# Substitutions in a nanobody against a Nocardia AbrB/MazE/SpoVT protein

Target, an AbrB/MazE/SpoVT family DNA-binding domain-containing protein from Nocardia, possibly a single domain: MEIHVRPSSTLPLMSISVINDRGRVAAASTLALLKWHAHQPISFTVDGQLLVVTVSDTASKLRIDAHHHLYIPSELRSRLHIKSGDRILLVASEEHRNLVVYPPHALVTALFSQDPSVWLRL

Starting nanobody: QVKLQESGGGLVQPGESLTLSCAVSVRTLSDYYLGWYRQAPGKQREMVASILTDGRTAYLDSVKGRFTVSRDNTKNTVKLQMNSLKPEDTAIYYCNAALISGGSVDAYWGQGTQVTVSS

Backbone model:
């Protein structure tokens, strides 16, 4: 049996960034793909070891900053075992309208395994 | 060039232990993300254990508490201690080393070592 990958008009954009000591990670290229702008309200959902970012209504206090960085709240950094200086993988999918954040262990797992399960769940 | 050489695989009975070792031919091992991956016939390769540049570790849920990964940056080795082995741990085990930056990922693999746990 042949397995055919469904064609997509866009591919996800992947970027590796370093989270700083203020809990911020540069996300400009991935946000540009999603057309998410400075001050866009966003929300976070934890999915296993991953952090899923979506647009939110104006009630959210979490926003993309003026320099196109994401602030990851300290509670989520603690829960996901993220430390300052860590390499973070960002995956933007225009098709799924989300940005997925991979902490360091999830980053190396995603890069070196053949399991695209994060895309199938999102 | 960067070479990884695994050793320590073999045939064991359920409940026994093995220690896998990987020699990594690099100048500064502390810059590398290291890990052990396994692949059984007909299955996808899966992460078994990863160890970050600063020593933090993570494990596949089914091996947590039984397997321990460690790194020795002065001897350029990474090890996987495998205790309480089960038939479902049967696979080829691969060592992985990666240098990850904002602009590139340079990754290297060993040839693999067979671990067989008899049923």
């Amino acid at each position: 049996m042949e397995i055919h990958v469904r064609p997509s008009s866009t591919l996800p954009l992947m970027s590796i960034s370093v989270i700083n000591d203020r809990g911020r990670v540069a996300a400009a290229s991935t946000l540009a793909l999603l057309k998410w702008h400075a001050h866009q309200p966003i929300s976070f959902t934890v999915d296993g070891q991953l952090l899923v970012v979506t647009v939110s209504d104006t009630a959210s206090k979490l926003r993309i900053d003026a320099h196109h960085h994401l602030y990851i709240p300290s509670e989520l950094r603690s829960r996901l075992h993220i430390k300052s200086g860590d390499r973070i993988l960002l995956v933007a999918s225009e098709e799924h309208r989300n940005l997925v954040v991979y902490p360091p262990h999830a980053l190396v797992t995603a890069l070196f395994s053949q399991d695209p399960s994060v895309w199938l769940r999102l | 060039q960067v070479k990884l050489q695994e050793s320590g695989g073999g045939l064991v009975q359920p409940g026994e232990s093995l220690t896998l070792s990987c020699a990594v031919s690099v100048r500064t091992l502390s810059d590398y993300y290291l890990g052990w991956y396994r692949q059984a016939p007909g299955k996808q390769r899966e992460m078994v254990a990863s160890i970050l540049t600063d020593g933090r570790t993570a494990y596949l849920d089914s091996v947590k508490g039984r397997f321990t990964v460690s790194r020795d940056n002065t001897k350029n080795t990474v090890k996987l201690q495998m205790n309480s082995l089960k038939p479902e741990d049967t696979a080829i085990y691969y060592c992985n080393a990666a240098l990850i930056s904002g602009g590139s990922v340079d990754a290297y693999w060993g040839q693999g070592t067979q671990v067989t746990v008899s049923s």

The site centers on a largely hydrophobic helical stretch of the target that includes Pro104, His105, Val108, Leu111 and Phe112. Ile16, Asp86 and Arg87 lie on nearby strands, and His81 and Lys83 on a loop. Numbering is sequential along each chain and follows no antibody scheme. All structures and outcomes are computed, and none has been tested experimentally.

## Trial 1: Y33L and A98K

Problem: The binder's Tyr33 (CDR1) rests on target Val108, and its Ala98 (CDR3) on Phe112. How do leucine and lysine, respectively, compare?

Solution: The pair ranks far lower than the starting sequence, and no reliable binding pose emerges. Placing a charge against a hydrophobic ring may be costly, though losing the tyrosine could also matter.

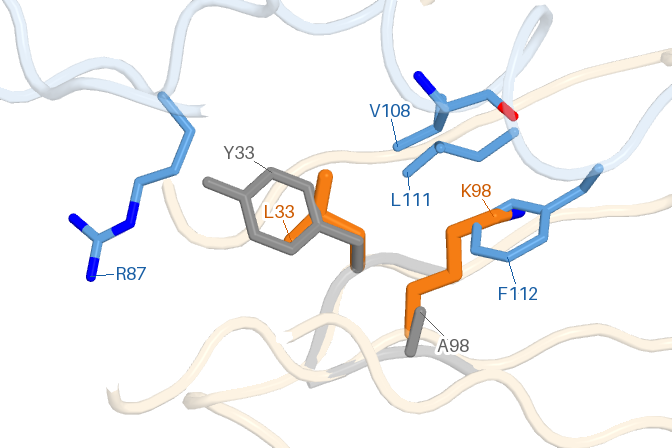
Y33L and A98K on the parent's pose near target Val108 and Phe112, with old side chains gray, new ones orange and target residues blue. Dashes in these pictures mark polar contacts in a single prediction; the discussion ignores those that don't recur across predictions.

## Trial 2: L52F and N96Q

Problem: The binder's Leu52 (CDR2) lies against target Pro104 and His105, and its Asn96 (CDR3) against Phe112. What happens when both grow?

Solution: The calculation strongly disfavors the pair and cannot place the nanobody with confidence. Either larger side chain might crowd the helix.

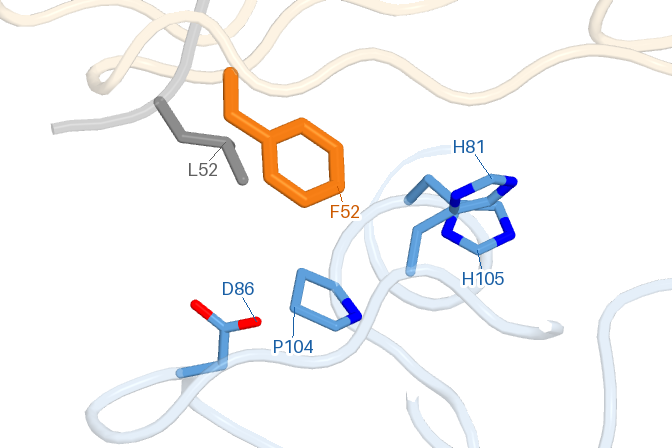
L52F with target His81, Asp86, Pro104 and His105.

## Trial 3: L52W and G102D

Problem: Tryptophan replaces binder Leu52 beside target Pro104 and His105, while aspartate replaces Gly102 (CDR3), which grazes target Ile16. What is the effect?

Solution: Together they are predicted to be very harmful, and the pose is uncertain. The bulky indole may not fit, or CDR3 may need glycine's flexibility.

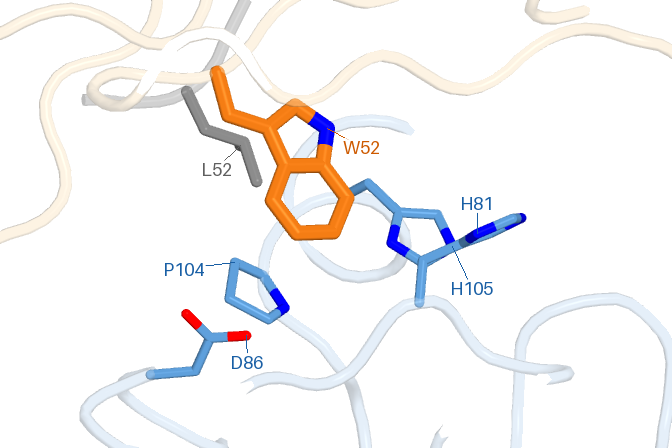
L52W near target His81, Asp86, Pro104 and His105.

## Trial 4: L52F and V105L

Problem: The binder's Leu52 meets target Pro104 and His105, and its Val105 (CDR3) meets Leu111 and Phe112. How do larger hydrophobic residues fare?

Solution: This variant ranks far lower and has no dependable pose. Both variants carrying L52F fare badly, which casts suspicion on it without isolating it.

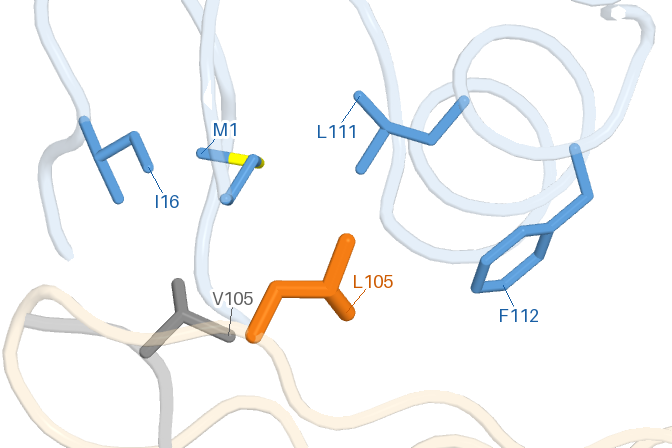
V105L with target Met1, Ile16, Leu111 and Phe112.

## Trial 5: T57I and A58K

Problem: In CDR2, Thr57 only brushes target His105, while Ala58 sits against it. What do isoleucine and lysine do here?

Solution: The pair is computed to be highly unfavorable, leaving the binding mode unresolved. A long, charged lysine may not fit where a methyl group meets His105, but the two effects are not separated.

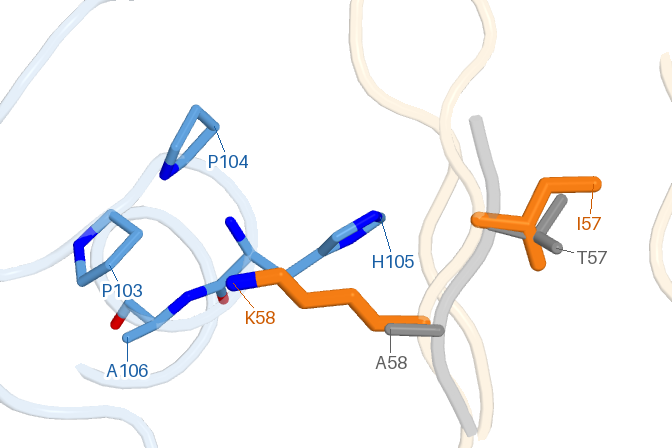
T57I and A58K on the parent's pose, beside target residues Pro103 to Ala106.

## Trial 6: L52W

Problem: Binder Leu52 contacts target Pro104 and His105. What does tryptophan do there on its own?

Solution: It is strongly disfavored by the calculation, with no trustworthy pose. This substitution alone suffices for a large loss, suggesting that this end of the helix has room for leucine but not for a double ring.

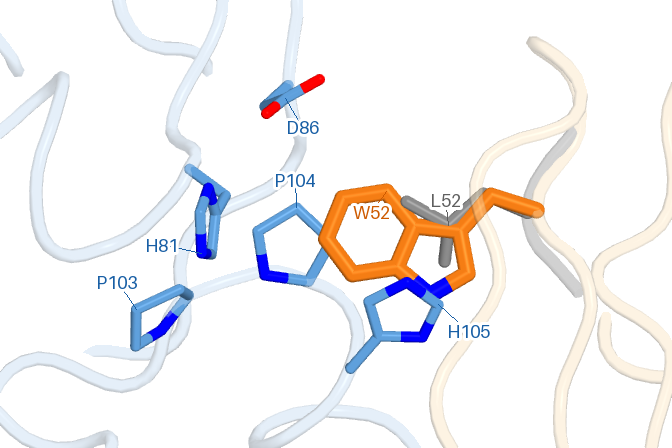
L52W on the parent's pose, near target Asp86, Pro104 and His105.

## Trial 7: L52W and I100L

Problem: Binder Ile100 (CDR3) touches target Ile16 and hydrogen-bonds to Arg87 through its backbone. What if it becomes leucine while Leu52, beside target Pro104 and His105, becomes tryptophan?

Solution: The variant ranks far lower and cannot be positioned reliably. L52W could account for that, so little is learned about I100L.

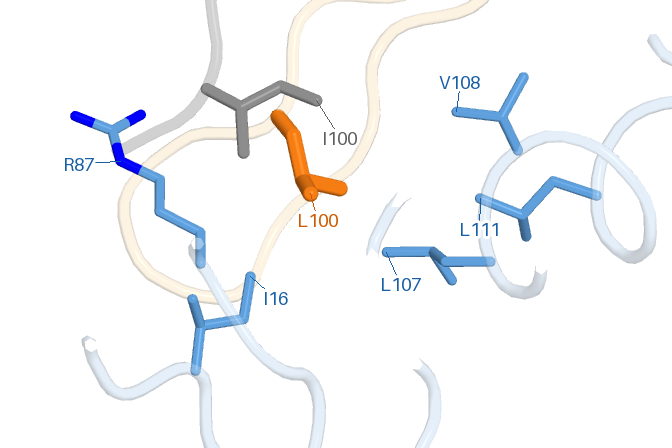
I100L among target Ile16, Arg87, Leu107, Val108 and Leu111.

## Trial 8: Y33W and S101G

Problem: The binder's Tyr33 leans on target Val108, and its Ser101 (CDR3) skims Ile16 and Arg87. How do a larger ring and a glycine compare?

Solution: They are predicted to be very harmful, and no clear pose is found. Crowding near Val108 or a looser CDR3 could be responsible.

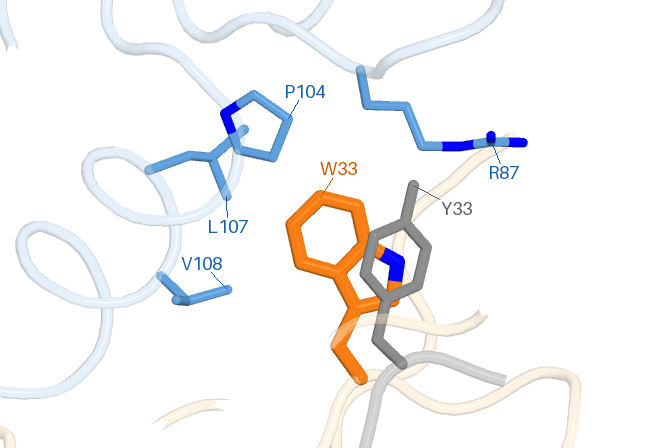
Y33W with target Arg87, Pro104, Leu107 and Val108.

## Trial 9: A58Q and N96F

Problem: The binder's Ala58 contacts target His105, and its Asn96 contacts Phe112. What follows from glutamine and phenylalanine?

Solution: The pair ranks lower. Gln58 keeps the His105 contact and hydrogen-bonds to target Gln49, while Phe96 reaches target Val108 and Phe112. Binder Met47 and Ile100 also gain contacts, but Ala98 and Val105 lose Phe112, and Tyr37 loses its hydrogen bond to the Val108 backbone. The new ring may displace its neighbors, although A58Q could share the blame.

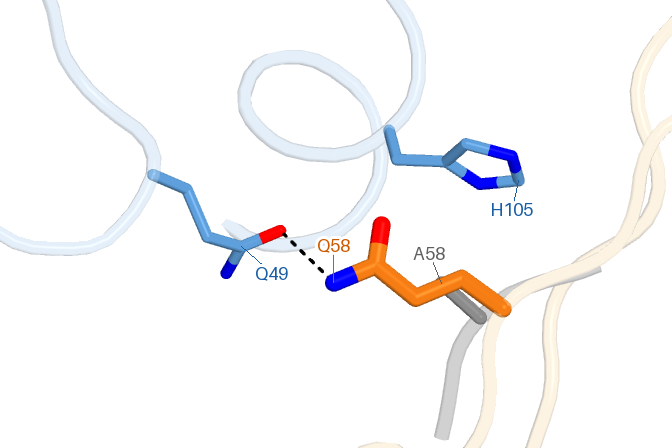
A58Q with target Gln49 and His105.

## Trial 10: N96G

Problem: Binder Asn96 presses against target Phe112. What happens when its side chain is removed?

Solution: N96G is favored by the calculation and enters the parent sequence. Gly96 hardly contacts Phe112, and the pose shifts. Binder Ile100 gains target Leu107, while Val105 loses Phe112 and Arg45 loses its hydrogen bond to that residue's backbone. Removing a polar amide plausibly lets the hydrophobic ring settle more comfortably.

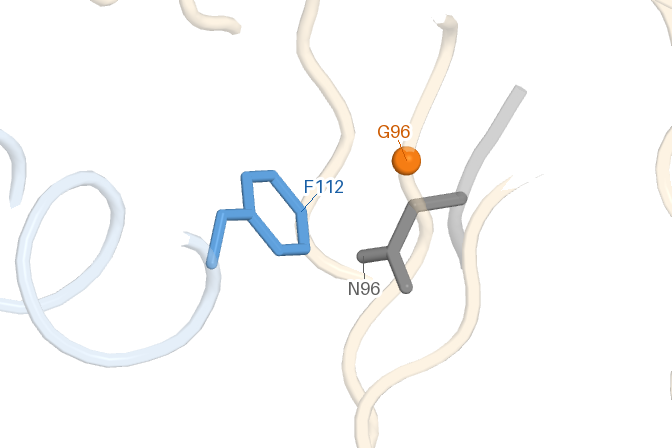
N96G beside target Phe112.

## Trial 11: G35Y and Y108I

Problem: In the new parent sequence, Gly35 (CDR1) and Tyr108 (CDR3) only graze target Phe112. How do tyrosine and isoleucine fare?

Solution: The combination is computed to be highly unfavorable. Tyr35 contacts target Val108 and Phe112, Ile108 makes no consistent contact, and the nanobody moves. The added ring may take up space the helix needs, though its effect is not isolated.

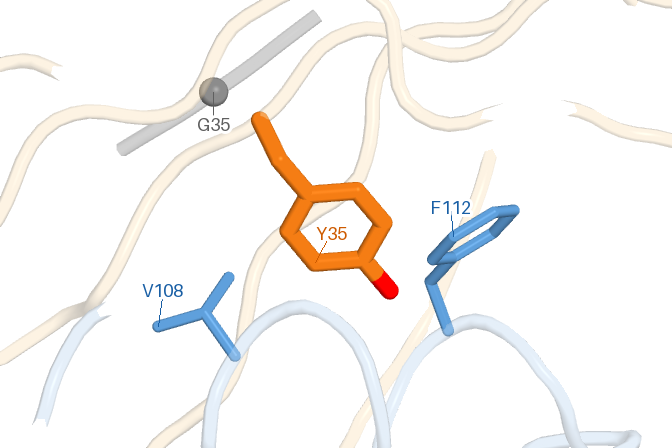
G35Y with target Val108 and Phe112.

## Trial 12: G96Y

Problem: Binder Gly96 scarcely reaches target Phe112. What does a tyrosine change?

Solution: The variant ranks lower, even though Tyr96 contacts target Val108 and Phe112 and binder Ile100 makes a backbone hydrogen bond to Arg87 that the current parent lacks. These gains do not explain the result. Perhaps the space is better left open for Phe112.

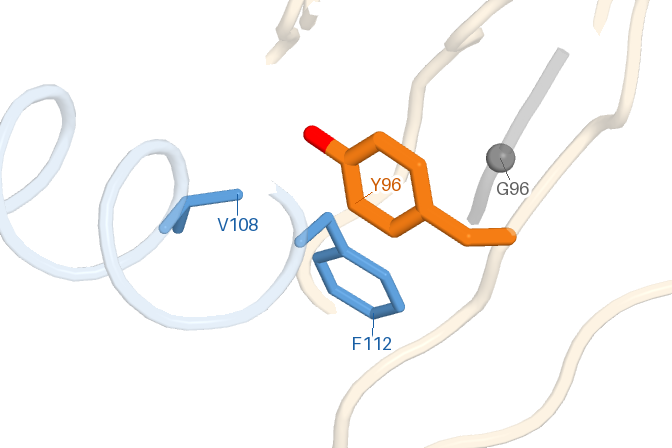
G96Y with target Val108 and Phe112.

## Trial 13: Y33F and G35Y

Problem: The binder's Tyr33 now lies against target Arg87 and Val108, and its Gly35 brushes Phe112. What if the first loses its hydroxyl and the second becomes tyrosine?

Solution: The calculation strongly disfavors this pair and yields no convincing pose. G35Y recurs from trial 11, which points toward crowding at position 35, but the lost hydroxyl may contribute.

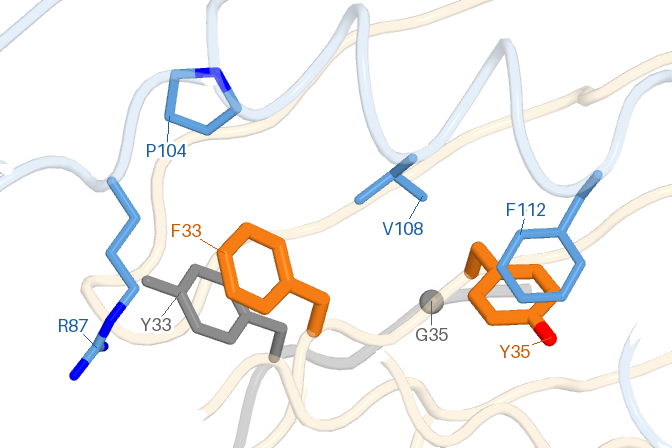
Y33F and G35Y near target Arg87, Pro104, Val108 and Phe112.

## Trial 14: I100T

Problem: Binder Ile100 nestles among target Ile16, Arg87, Leu107 and Leu111. How does the smaller, polar threonine compare?

Solution: It is predicted to be harmful. Thr100 touches and hydrogen-bonds to Arg87 but gives up the hydrophobic partners. Binder Tyr33 gains target Pro104, and binder Val105 gains Ile16 and a backbone hydrogen bond with Val5. These additions apparently do not repay the lost nonpolar packing.

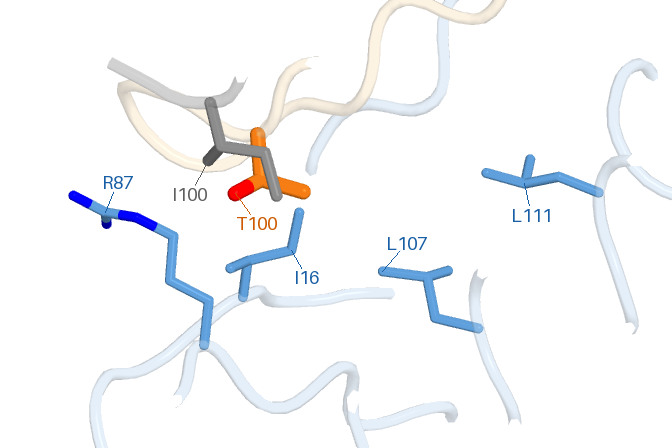
I100T among target Ile16, Arg87, Leu107 and Leu111.

## Trial 15: G96F

Problem: Binder Gly96 has only marginal contact with target Phe112. What about phenylalanine, a ring without a hydroxyl?

Solution: It ranks far lower. Phe96 meets target Val108 and Phe112, the pose shifts, and binder Ile100 gains its backbone hydrogen bond to Arg87. Since both rings lose to glycine, bulk is the likely problem.

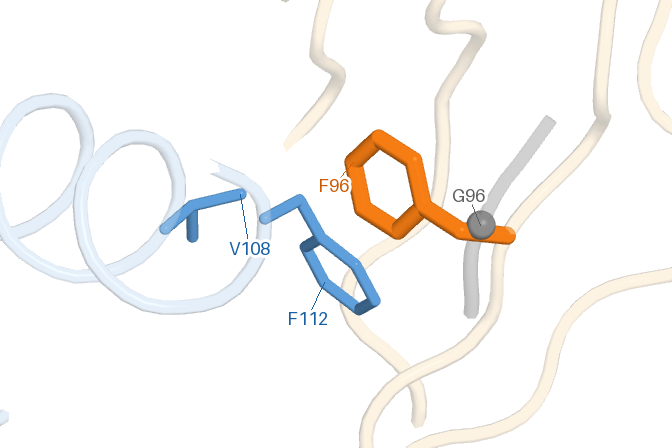
G96F with target Val108 and Phe112.

## Trial 16: T57I and Y108R

Problem: The binder's Thr57 lightly touches target His105, as its Tyr108 does Phe112. What do isoleucine and arginine bring?

Solution: The pair is predicted to be helpful, and both substitutions are kept. Each new residue still only grazes the target. Binder Ile100 gains the backbone hydrogen bond to target Arg87 but loses Ile16 and Leu107, while binder Val105 reaches Trp119. The benefit may be indirect, and neither substitution can be credited alone. Its tolerance of T57I does make A58K the likelier culprit in trial 5.

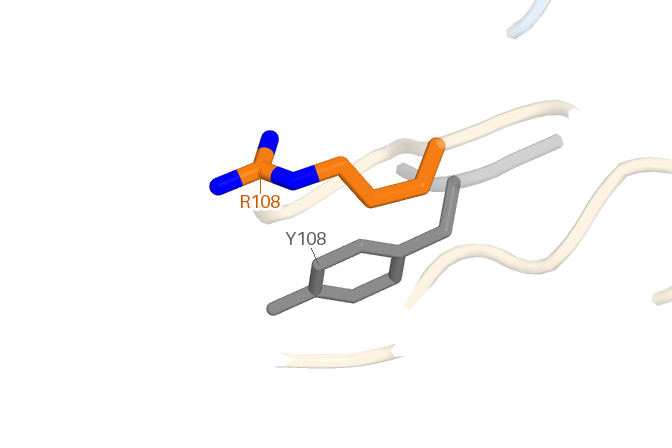
Y108R, with no target residue close enough to be drawn.

## The design with T57I, N96G and Y108R

The best design overall ranks far higher than the start and has a confidently predicted interface: QVKLQESGGGLVQPGESLTLSCAVSVRTLSDYYLGWYRQAPGKQREMVASILTDGRIAYLDSVKGRFTVSRDNTKNTVKLQMNSLKPEDTAIYYCGAALISGGSVDARWGQGTQVTVSS

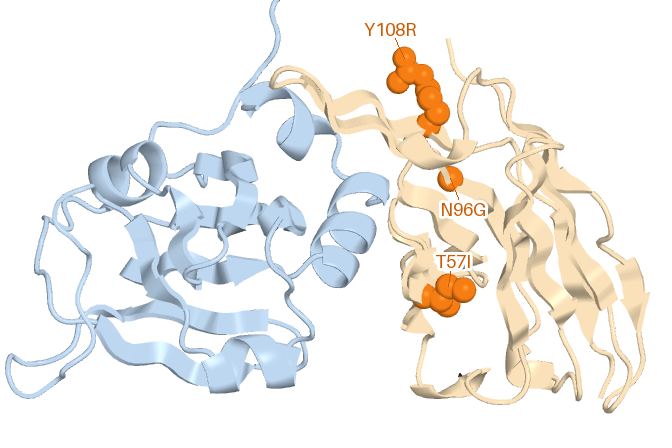
The final complex, with the target pale blue, the binder pale orange and side chains that differ from the start as orange spheres.

## What this target wants from a binder

The predictions favor a hydrophobic cradle with room for target Phe112, formed by binder Tyr37, Ala98 and Ala107, with glycines at 35 and 96. Along the helix, binder Tyr33 covers Val108, Met47 meets Thr109 and Val105 meets Leu111. Position 100, beside target Arg87 and Leu111, does better with nonpolar isoleucine than with threonine.

Around target His105, the favored design keeps modest side chains: Leu52, Ala58 and a hydrogen-bonding Ser50. Binder Arg56 supplies a salt bridge to target Asp86 and a hydrogen bond to the His81 backbone, though no trial tests its importance. Ile57 and Arg108 are favored as a pair at the binder's rim.

The calculations argue against tryptophan at 52 and aromatic rings at 96. Paired substitutions more tentatively discourage phenylalanine at 52, tyrosine at 35, lysine at 58 or 98, and replacing Tyr33. Near target Phe112, leaving space is predicted to serve binding better than adding contacts.